# Nanobody edits on a thiamine-binding protein domain

The most distinctive feature of this site is a phenylalanine held out on a glycine- and proline-containing loop, where a binder can close around it. The target is a thiamine-binding protein domain-containing protein, and the binder is a nanobody. Structures and binding changes alike come from a computational model that judges predicted interfaces; nothing here is measured.

Target sequence: MRLRVEFTTEPFDLDEAPPHALVAREVIEGAELDAVDVGPFGNTVEGGADSVLTAVDALLRKALDAGATRVSLQVNVIGEEEGG

Starting nanobody: QVKLEESGGGSVQTGGSLRLTCAASGRIFRPIEMGWFRQAPGKEREFVSGIMYRSGMTGYADSVKGRFTISRDNAKNTVDLQMNSLKPEDTAIYYCAALVSERRGKPEESQYYWGQGTQVTVSS

Computed backbone of the complex, before any changes:
């Protein structure tokens, strides 16, 4: 089973990424995932369910510890998308 | 390559409404996220609202929650910002932005593409 998770951490700040956004980025960039997209507003990860859920657990813990007041996530089951 | 054009700006009275539209050029447009940012005179640019391309998940700055609604139209490659209950502090140049990045992991960022901005003025 493959998953896609899109998530944000709040509060938002464009000019200087808050500590909670930085630690969440470190988690997903350090995880073994099939795809990682990082933006100033939101983030997207894809991969096998175990790897994605492990990364989600870590990002939740670290982002909240680093001052996030809200973490919003949407989890989708994905199939084979690339190439057709 | 990617071109963003804003429309819908203008002047309204306090309590009024405006709808901003950002249109992306051509069929090659494929954002990871799109959003709106604003800059008032003498202030730094700030996040207003964003939308994740695939899920439609949205986010809002606290100062606009409950008043602004972001939406997208994937068929038209547009993102709209419906702005209701406008206040003088919403006066700013509003910029559309889109993040397009490679899906290969290691590249941390592709470039943000920015529109030229559209003026919103809210009078007392």
């Amino acid at each position: 089973m493959r998953l896609r998770v899109e998530f944000t951490t709040e509060p938002f700040d464009l000019d200087e990424a808050p500590p909670h956004a930085l630690v969440a980025r470190e988690v997903i960039e350090g995880a073994e995932l099939d795809a990682v997209d990082v933006g100033p507003f939101g983030n997207t990860v894809e991969g096998g369910a175990d790897s994605v859920l492990t990364a989600v657990d870590a990002l939740l813990r670290k982002a909240l510890d680093a001052g996030a007041t809200r973490v919003s996530l949407q989890v989708n089951v994905i199939g084979e998308e690339e190439g057709g | 390559q990617v071109k963003l054009e804003e429309s819908g700006g203008g002047s309204v009275q306090t309590g009024g409404s405006l709808r901003l539209t950002c249109a992306a050029s051509g069929r090659i447009f494929r954002p990871i996220e799109m959003g709106w940012f604003r800059q008032a005179p003498g202030k730094e640019r700030e996040f207003v609202s964003g939308i994740m391309y695939r899920s439609g998940m949205t986010g809002y700055a606290d100062s606009v929650k409950g008043r602004f609604t972001i939406s997208r139209d994937n068929a038209k490659n547009t993102v709209d910002l419906q702005m209701n209950s406008l206040k003088p502090e919403d006066t700013a140049i509003y910029y559309c932005a889109a993040l397009v990045s490679e899906r290969r992991g290691k590249p941390e960022e592709s470039q943000y593409y920015w529109g030229q901005g559209t003026q919103v003025t809210v009078s007392s």

Numbers run sequentially along each chain, not by an antibody scheme. The phenylalanine is target F41, in the loop G39-P40-F41-G42. Around it lie a strand with E6, a second strand with S72, L73 and Q74, and acidic D37.

In the starting model, binder E33 (CDR1) packs on G39 and F41, and its side chain hydrogen-bonds to the backbone of F41 and G42. M52 (CDR2) and the framework residue F47 also cover F41. S55 (CDR2) hydrogen-bonds to E6, M57 (CDR2) lies against E6, S72 and L73, and K65 forms a salt bridge with E10. I32 (CDR1) sits on D37, and Y112 (CDR3) sits on P40.

Each mutant below is compared with the parent, the best design so far.

## P to T at position 107

P107 is in CDR3 and has no steady contact with the target. For the binder in complex with the target, this edit is predicted to enhance affinity. T107 becomes part of the parent.

The new threonine makes no steady contact either, so the interface doesn't explain the gain.

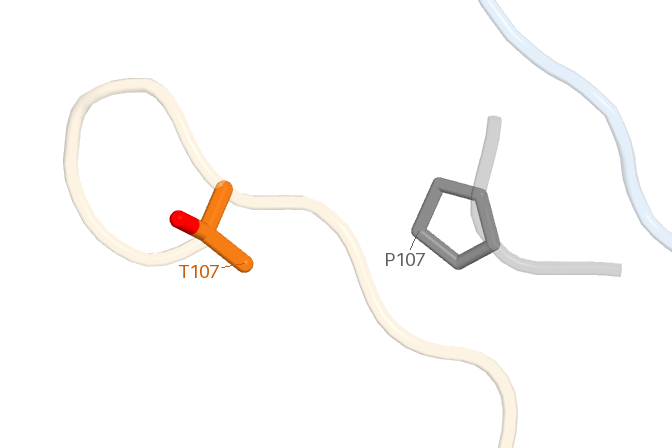
Close-up of P107T, with the old binder laid onto the new pose, the old side chain gray and the new one orange; no target residue, which would be blue, is close enough to be drawn. Each close-up shows one of several predicted models, with close polar atoms joined by dashes; the discussion ignores those that don't recur across predictions.

## I to V at 32, G to Y at 59, L to V at 99, S to G at 110

I32 (CDR1) packs on D37. G59 (CDR2) only grazes F12 and F41, and L99 (CDR3) grazes D37, V38 and G39. S110 (CDR3) hydrogen-bonds to D37. Carrying these four edits, the binder is predicted to interact with the target more weakly than the parent does, so the parent stays.

The binder shifts on the target. Y59 packs on T8 and F12, V99 reaches P40, and G110 pairs with V38 backbone to backbone, but M52 loses F41. One likely cost is a poorer hold on D37, since valine is smaller than isoleucine and glycine has no side chain. The four effects can't be separated.

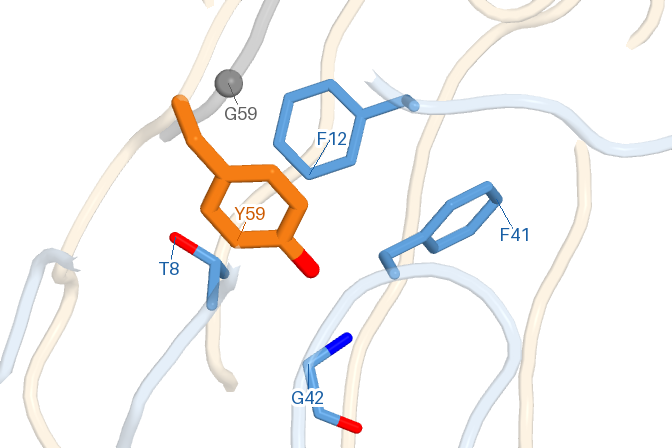
Close-up of G59Y with target residues T8, F12, F41 and G42.

## M to H at 52, L to T at 99

M52 (CDR2) packs on E6, F41 and G42, while L99 (CDR3) makes only slight contact near D37. The complex bearing both edits is likely much looser than with the parent, which is kept.

The model finds no reliable placement for this mutant, so there are no new contacts to read. Both edits swap a greasy side chain for a more polar one, which may suit the surroundings of F41 poorly.

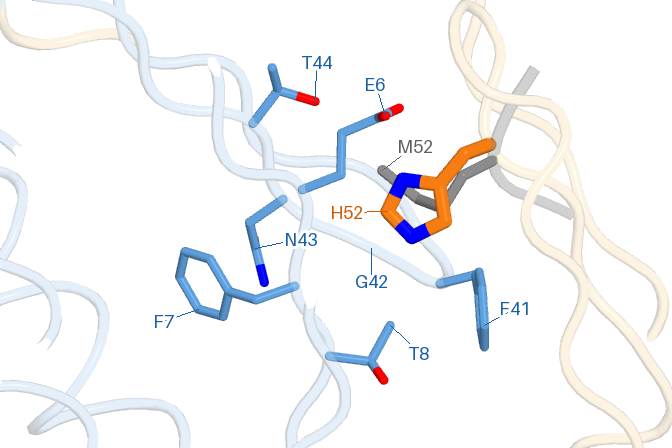
Close-up of M52H with target residues including E6, F41, G42 and N43.

## E to Q at position 33

In the parent, E33 (CDR1) packs on G39 and F41, and its side chain hydrogen-bonds to the backbone of G42. For the binder in complex with the target, this edit is predicted to be affinity-neutral, and the parent keeps E33.

Q33 packs along G39, P40, F41 and G42 and hydrogen-bonds to the backbone of F41 and G42. Glutamine is nearly the same size as glutamate and still polar, so the negative charge probably matters little here.

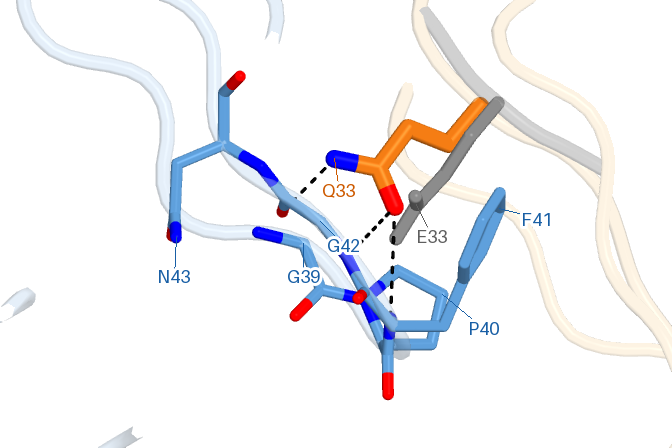
Close-up of E33Q with target residues G39, P40, F41, G42 and N43.

## E to Q at 33, S to T at 55, L to W at 99, Y to R at 112

E33 holds the F41 loop, S55 (CDR2) hydrogen-bonds to E6, L99 grazes the D37 region, and Y112 (CDR3) packs on P40. Carrying all four edits, the binder is predicted to bind more weakly than the parent, which is unchanged.

Q33 keeps its loop contacts, T55 keeps E6 and adds Q74, and W99 packs on P40. R112 makes no steady contact. Losing an aromatic ring from the proline is a plausible cost, but T55 and W99 could also contribute.

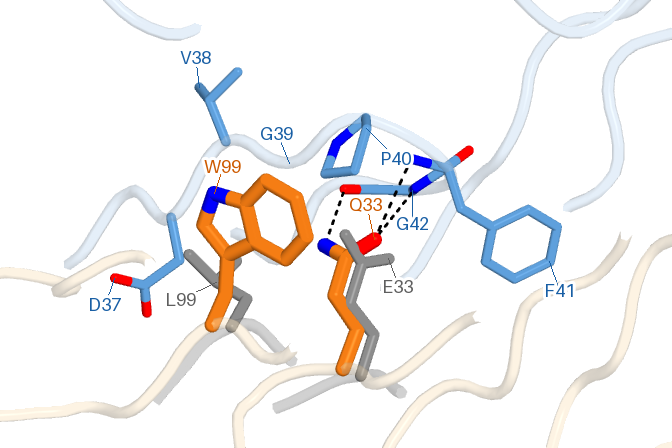
Close-up of E33Q and L99W with target residues including D37, P40, F41 and G42.

## E to Q at 33, Y to F at 53, M to I at 57, L to E at 99

Here E33 again holds the F41 loop. Y53 (CDR2) has no steady contact, M57 (CDR2) packs on E6, F7 and S72, and L99 grazes D37, V38 and G39. The complex bearing these four edits is likely tighter than with the parent, so Q33, F53, I57 and E99 are all carried forward.

Q33 keeps its hydrogen bonds to the loop backbone, and I57 packs on E6, S72 and L73. F53 touches nothing steadily. E99 sits close to D37, a like charge that would be expected to repel, and I32 loses its packing there. The contacts don't show which edit helps.

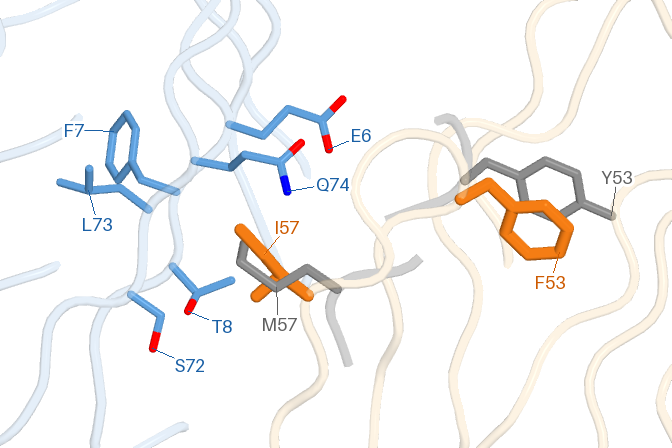
Close-up of M57I and Y53F with target residues including E6, S72, L73 and Q74.

## E to L at 102, Q to G at 111

Both residues are in CDR3, and neither has a steady contact with the target. For the binder in complex with the target, this pair is predicted to enhance affinity. The parent now includes L102 and G111.

Neither new residue gains a steady contact. The benefit may come through the loop itself, but the contacts can't confirm that.

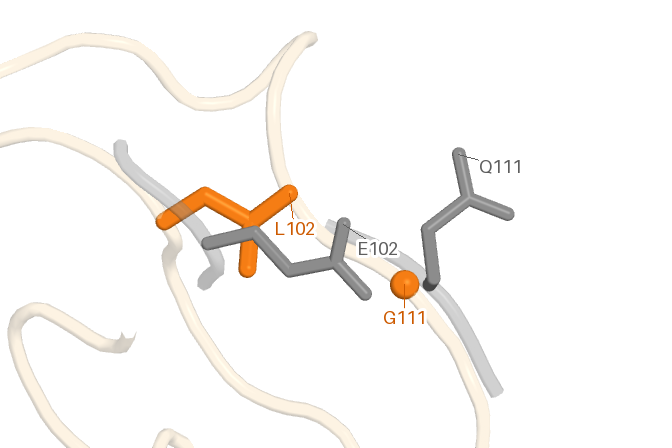
Close-up of E102L and Q111G, with no target residue close enough to be drawn.

## I to V at 32, R to T at 54, S to N at 55, Y to H at 112

I32 now only skims D37. R54 (CDR2) packs on R4 despite the like charge, and its side chain hydrogen-bonds to the backbone of G84. S55 binds E6 through both its backbone and its side chain, and also packs on Q74. Y112 packs on P40 and hydrogen-bonds to the backbone of V38. Carrying these edits, the binder is predicted to interact far more weakly than the parent, which stands.

No trustworthy pose emerges, so the contacts can't assign blame. Threonine is much shorter than arginine, so R54's reach to G84 is one probable loss.

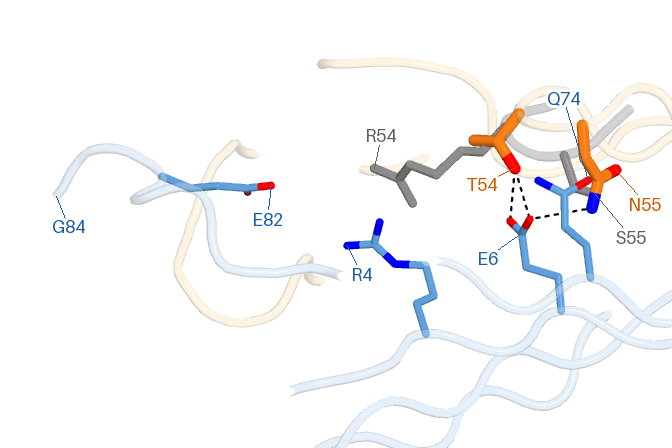
Close-up of S55N and R54T with target residues including R4, E6, Q74 and G84.

## Q to N at position 33

Q33 packs on G39 and G42, and its side chain hydrogen-bonds to the backbone of F41 and G42. The complex bearing this single edit is likely much looser than with the parent, so Q33 remains.

N33 packs on P40 and keeps only the hydrogen bond to G42, although M52 gains N43. Asparagine has the same amide group on a shorter side chain, so insufficient reach is the likely problem.

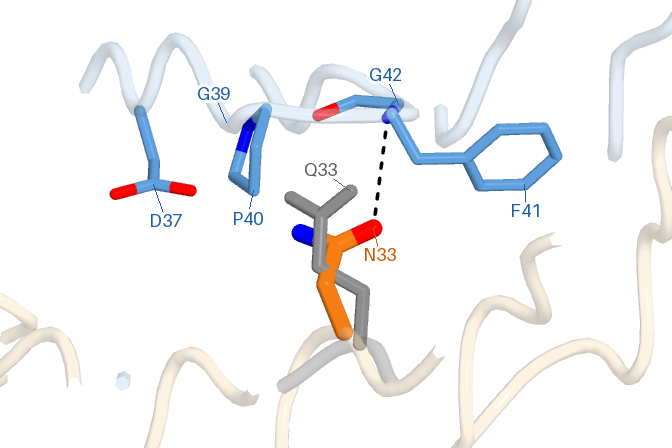
Close-up of Q33N with target residues D37, G39, P40, F41 and G42.

## R to V at 30, S to R at 55

R30 (CDR1) hydrogen-bonds through its side chain to the backbone of G84, and S55 holds E6 and Q74. For the binder in complex with the target, this pair is predicted to reduce affinity strongly. Neither edit is kept.

V30 touches nothing steadily. R55 packs on Q74 and hydrogen-bonds to N76 but gives up E6, which R54 now packs against. Valine has no polar group to replace the lost hydrogen bond, though the shares of the two edits are unknown.

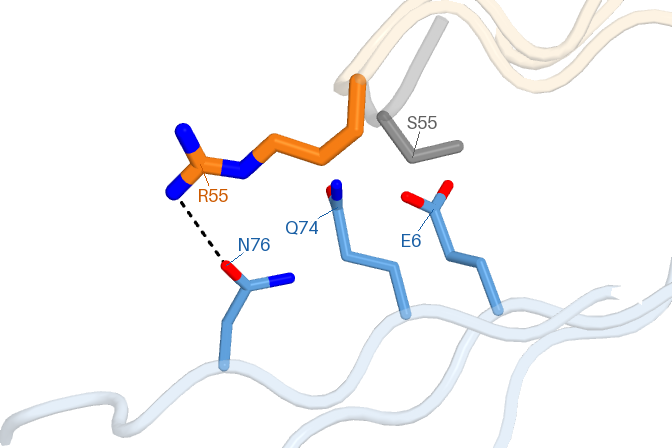
Close-up of S55R with target residues E6, Q74 and N76.

## S to Q at 55, E to A at 99

S55 makes its hydrogen bonds to E6, and E99 (CDR3) sits near D37 with the same charge. Carrying both edits, the binder is predicted to bind far more weakly than the parent, which is retained.

Q55 keeps a backbone hydrogen bond to E6 and adds contacts with R4, Q74 and N76. A99 makes no steady contact, while I32 packs on D37 again. Contacts mostly increase, so they don't explain the loss.

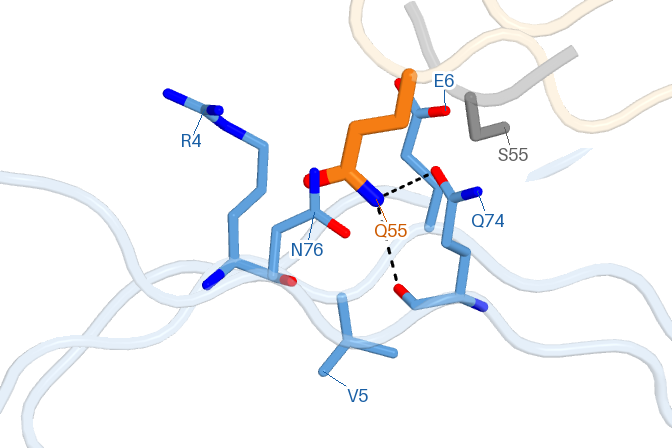
Close-up of S55Q with target residues R4, V5, E6, Q74 and N76.

## T to K at position 58

T58 (CDR2) makes only marginal contact with F41. The complex bearing this edit is likely no different from the parent, which keeps T58.

K58 has the same marginal contact. With so little touching the target, the added positive charge probably has little to act on.

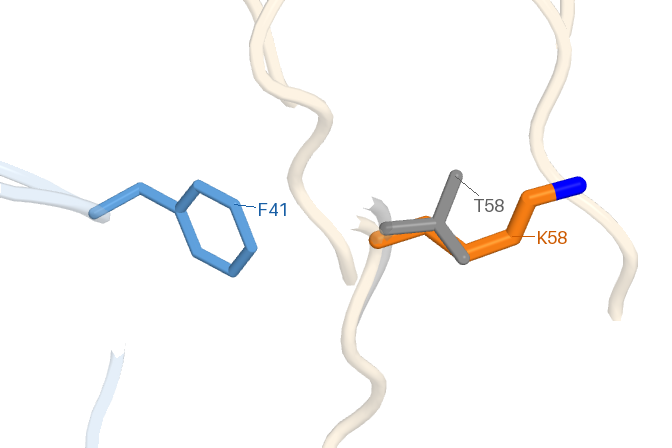
Close-up of T58K with target residue F41.

## I to F at position 57

I57 packs on E6, S72 and L73. For the binder in complex with the target, this edit is predicted to reduce affinity strongly, and I57 stays.

F57 packs only on S72. Next to it, S55 loses its backbone hydrogen bond to E6 and its packing on E6 and Q74, while R45 gains a salt bridge with D15. The larger aromatic ring probably fits poorly between these strands.

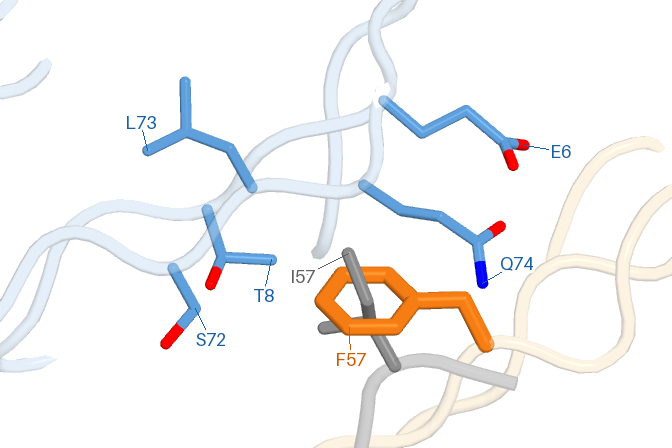
Close-up of I57F with target residues E6, T8, S72, L73 and Q74.

## I to V at 51, S to K at 110

I51 (CDR2) lightly touches F41, and S110 (CDR3) lightly touches D37. Carrying both edits, the binder is predicted to interact with the target more strongly than the parent does. V51 and K110 join the parent.

V51 keeps the light touch on F41, while K110 forms a salt bridge with D37. S55 gains a backbone hydrogen bond to Q74, and Y112 loses its hydrogen bond to V38. The pairing of opposite charges at D37 is the likeliest source of the gain, though the edits came together.

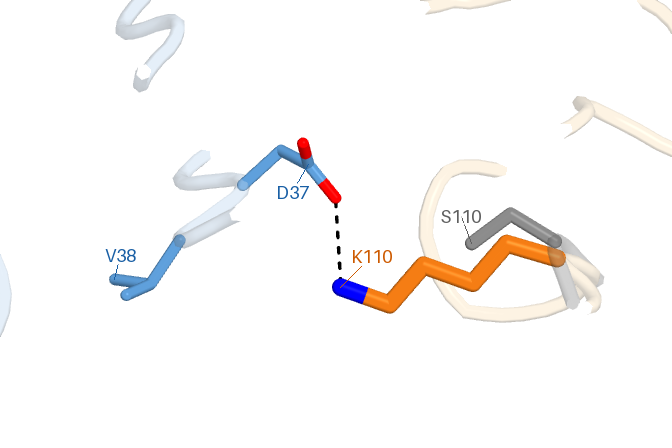
Close-up of S110K with target residues D37 and V38.

## I to L at 57, T to N at 107

I57 packs on E6, S72 and L73, and T107 lightly touches A35. The complex bearing both edits is likely looser than with the parent, which is unchanged.

L57 packs on the same three residues, and N107 has no steady contact. Elsewhere, R30 loses G84 and S55 loses its backbone hydrogen bond to Q74. Those lost polar contacts may account for the drop, but which edit causes them is unclear.

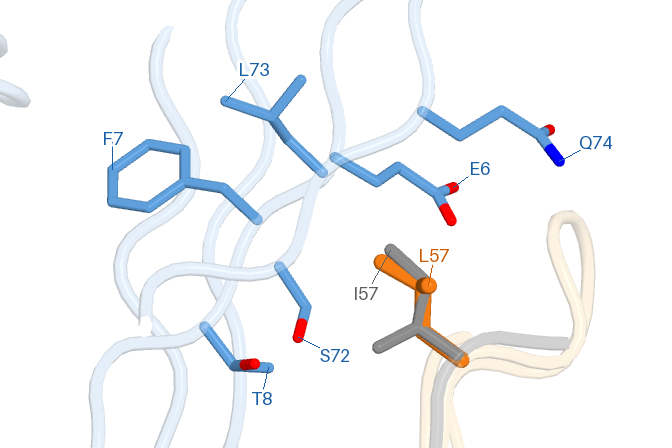
Close-up of I57L with target residues including E6, S72, L73 and Q74.

## R to Y at 30, Q to E at 33, V to R at 51, M to Y at 52

R30 holds the backbone of G84, Q33 grips the F41 loop, V51 brushes F41, and M52 packs on E6, F41 and G42. For the binder in complex with the target, this combination is predicted to reduce affinity strongly. The parent is kept.

The model can't place this mutant reliably, so no new contacts can be compared. A large charged arginine replacing valine beside F41 may be one difficulty among the four edits.

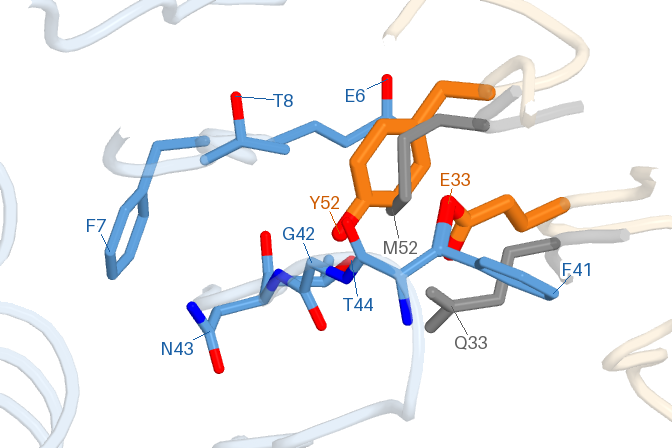
Close-up of M52Y and Q33E with target residues including E6, F41, G42 and N43.

## R to N at 30, S to T at 55

R30 hydrogen-bonds to the backbone of G84. S55 makes backbone hydrogen bonds to E6 and Q74, and a side-chain one to E6. Carrying both edits, the binder is predicted to bind far more weakly than the parent, which stays.

N30 has no steady contact. T55 keeps its side-chain hydrogen bond to E6 but loses both backbone ones. R54 swaps its G84 hydrogen bond for a salt bridge with E6. Asparagine is probably too short to replace R30, but T55 may share the cost.

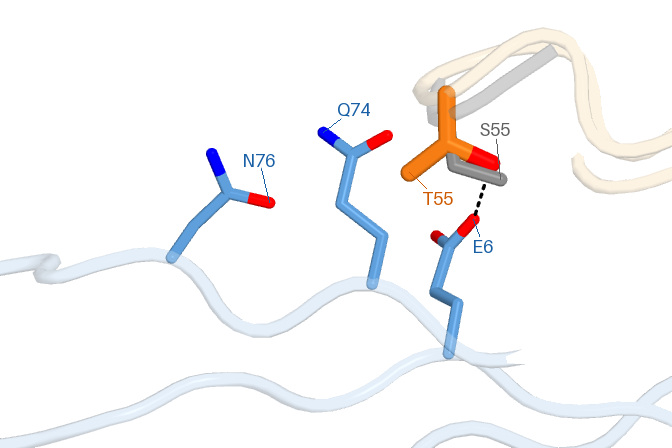
Close-up of S55T with target residues E6, Q74 and N76.

## I to H at 32, G to W at 59

I32 lightly touches D37, and G59 lightly touches F12 and F41. The complex bearing both edits is likely much looser than with the parent, which is not replaced.

H32 has no steady contact. W59 packs on T8 and hydrogen-bonds to it, but the binder shifts: R30 loses G84, Q33 loses its packing on G42, and M52 loses F41. A bulky tryptophan in place of glycine probably helps push the binder out of position.

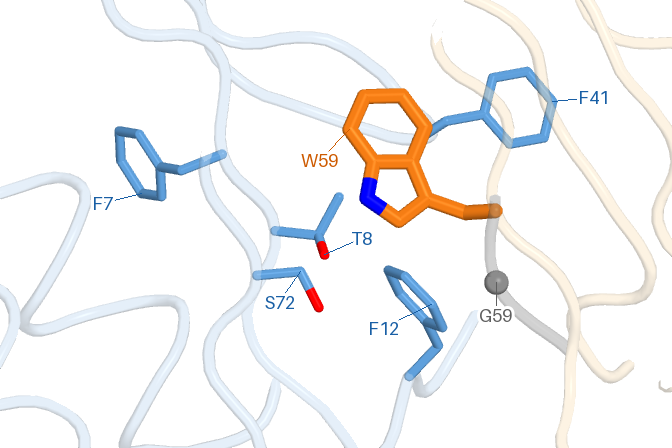
Close-up of G59W with target residues F7, T8, F12, F41 and S72.

## The best design

The best design is the parent from I51V with S110K. Relative to the start it carries E33Q, I51V, Y53F, M57I, L99E, E102L, P107T, S110K and Q111G, and it is predicted to bind far more strongly.

Final nanobody: QVKLEESGGGSVQTGGSLRLTCAASGRIFRPIQMGWFRQAPGKEREFVSGVMFRSGITGYADSVKGRFTISRDNAKNTVDLQMNSLKPEDTAIYYCAAEVSLRRGKTEEKGYYWGQGTQVTVSS

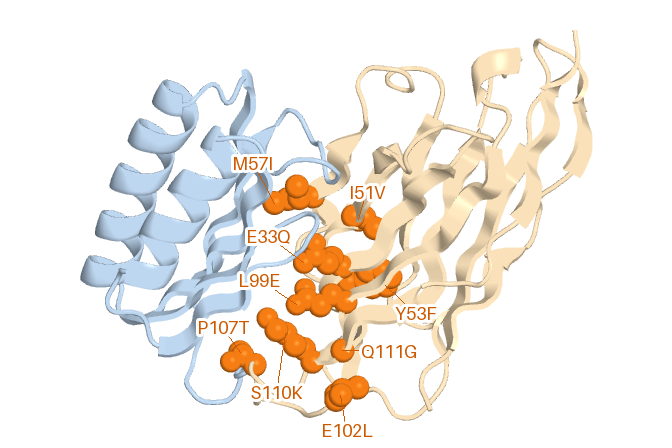
The whole final complex, with the target pale blue, the binder pale orange and the side chains that differ from the start shown as orange spheres.

## What this target wants from a binder

The predictions favor a close fit around the F41 loop. Position 33 needs a polar side chain long enough to hydrogen-bond to the loop backbone: glutamate and glutamine score alike, while the shorter asparagine is much worse. Position 52 favors greasy, flexible methionine; histidine and tyrosine appear only in failed combinations.

Beside E6 and the S72-L73-Q74 strand, position 57 favors a medium-sized aliphatic residue. Isoleucine belongs to a favorable combination, leucine to a weaker one, and phenylalanine alone is strongly disfavored. Serine is the safest choice at 55, because threonine, asparagine, arginine and glutamine all come with losses, though always alongside other edits.

D37 favors a positive partner, as lysine at 110 suggests. Glutamate at 99 also belongs to a favorable combination, but its closeness to D37 doesn't explain why. Arginine at 30 is worth keeping for its hydrogen bond to G84, since every combination that replaces it is much worse. Tyrosine at 112, against P40, also looks worth keeping, with the same doubt about combined edits.

The main things to avoid are bulk at position 59, where both aromatic replacements come with a shifted binder, and edits that break the polar contacts with E6 or the F41 loop. New contacts alone are a poor guide: several mutants gain them and still score worse, while changes at 102, 107 and 111 come with predicted gains without touching the target steadily.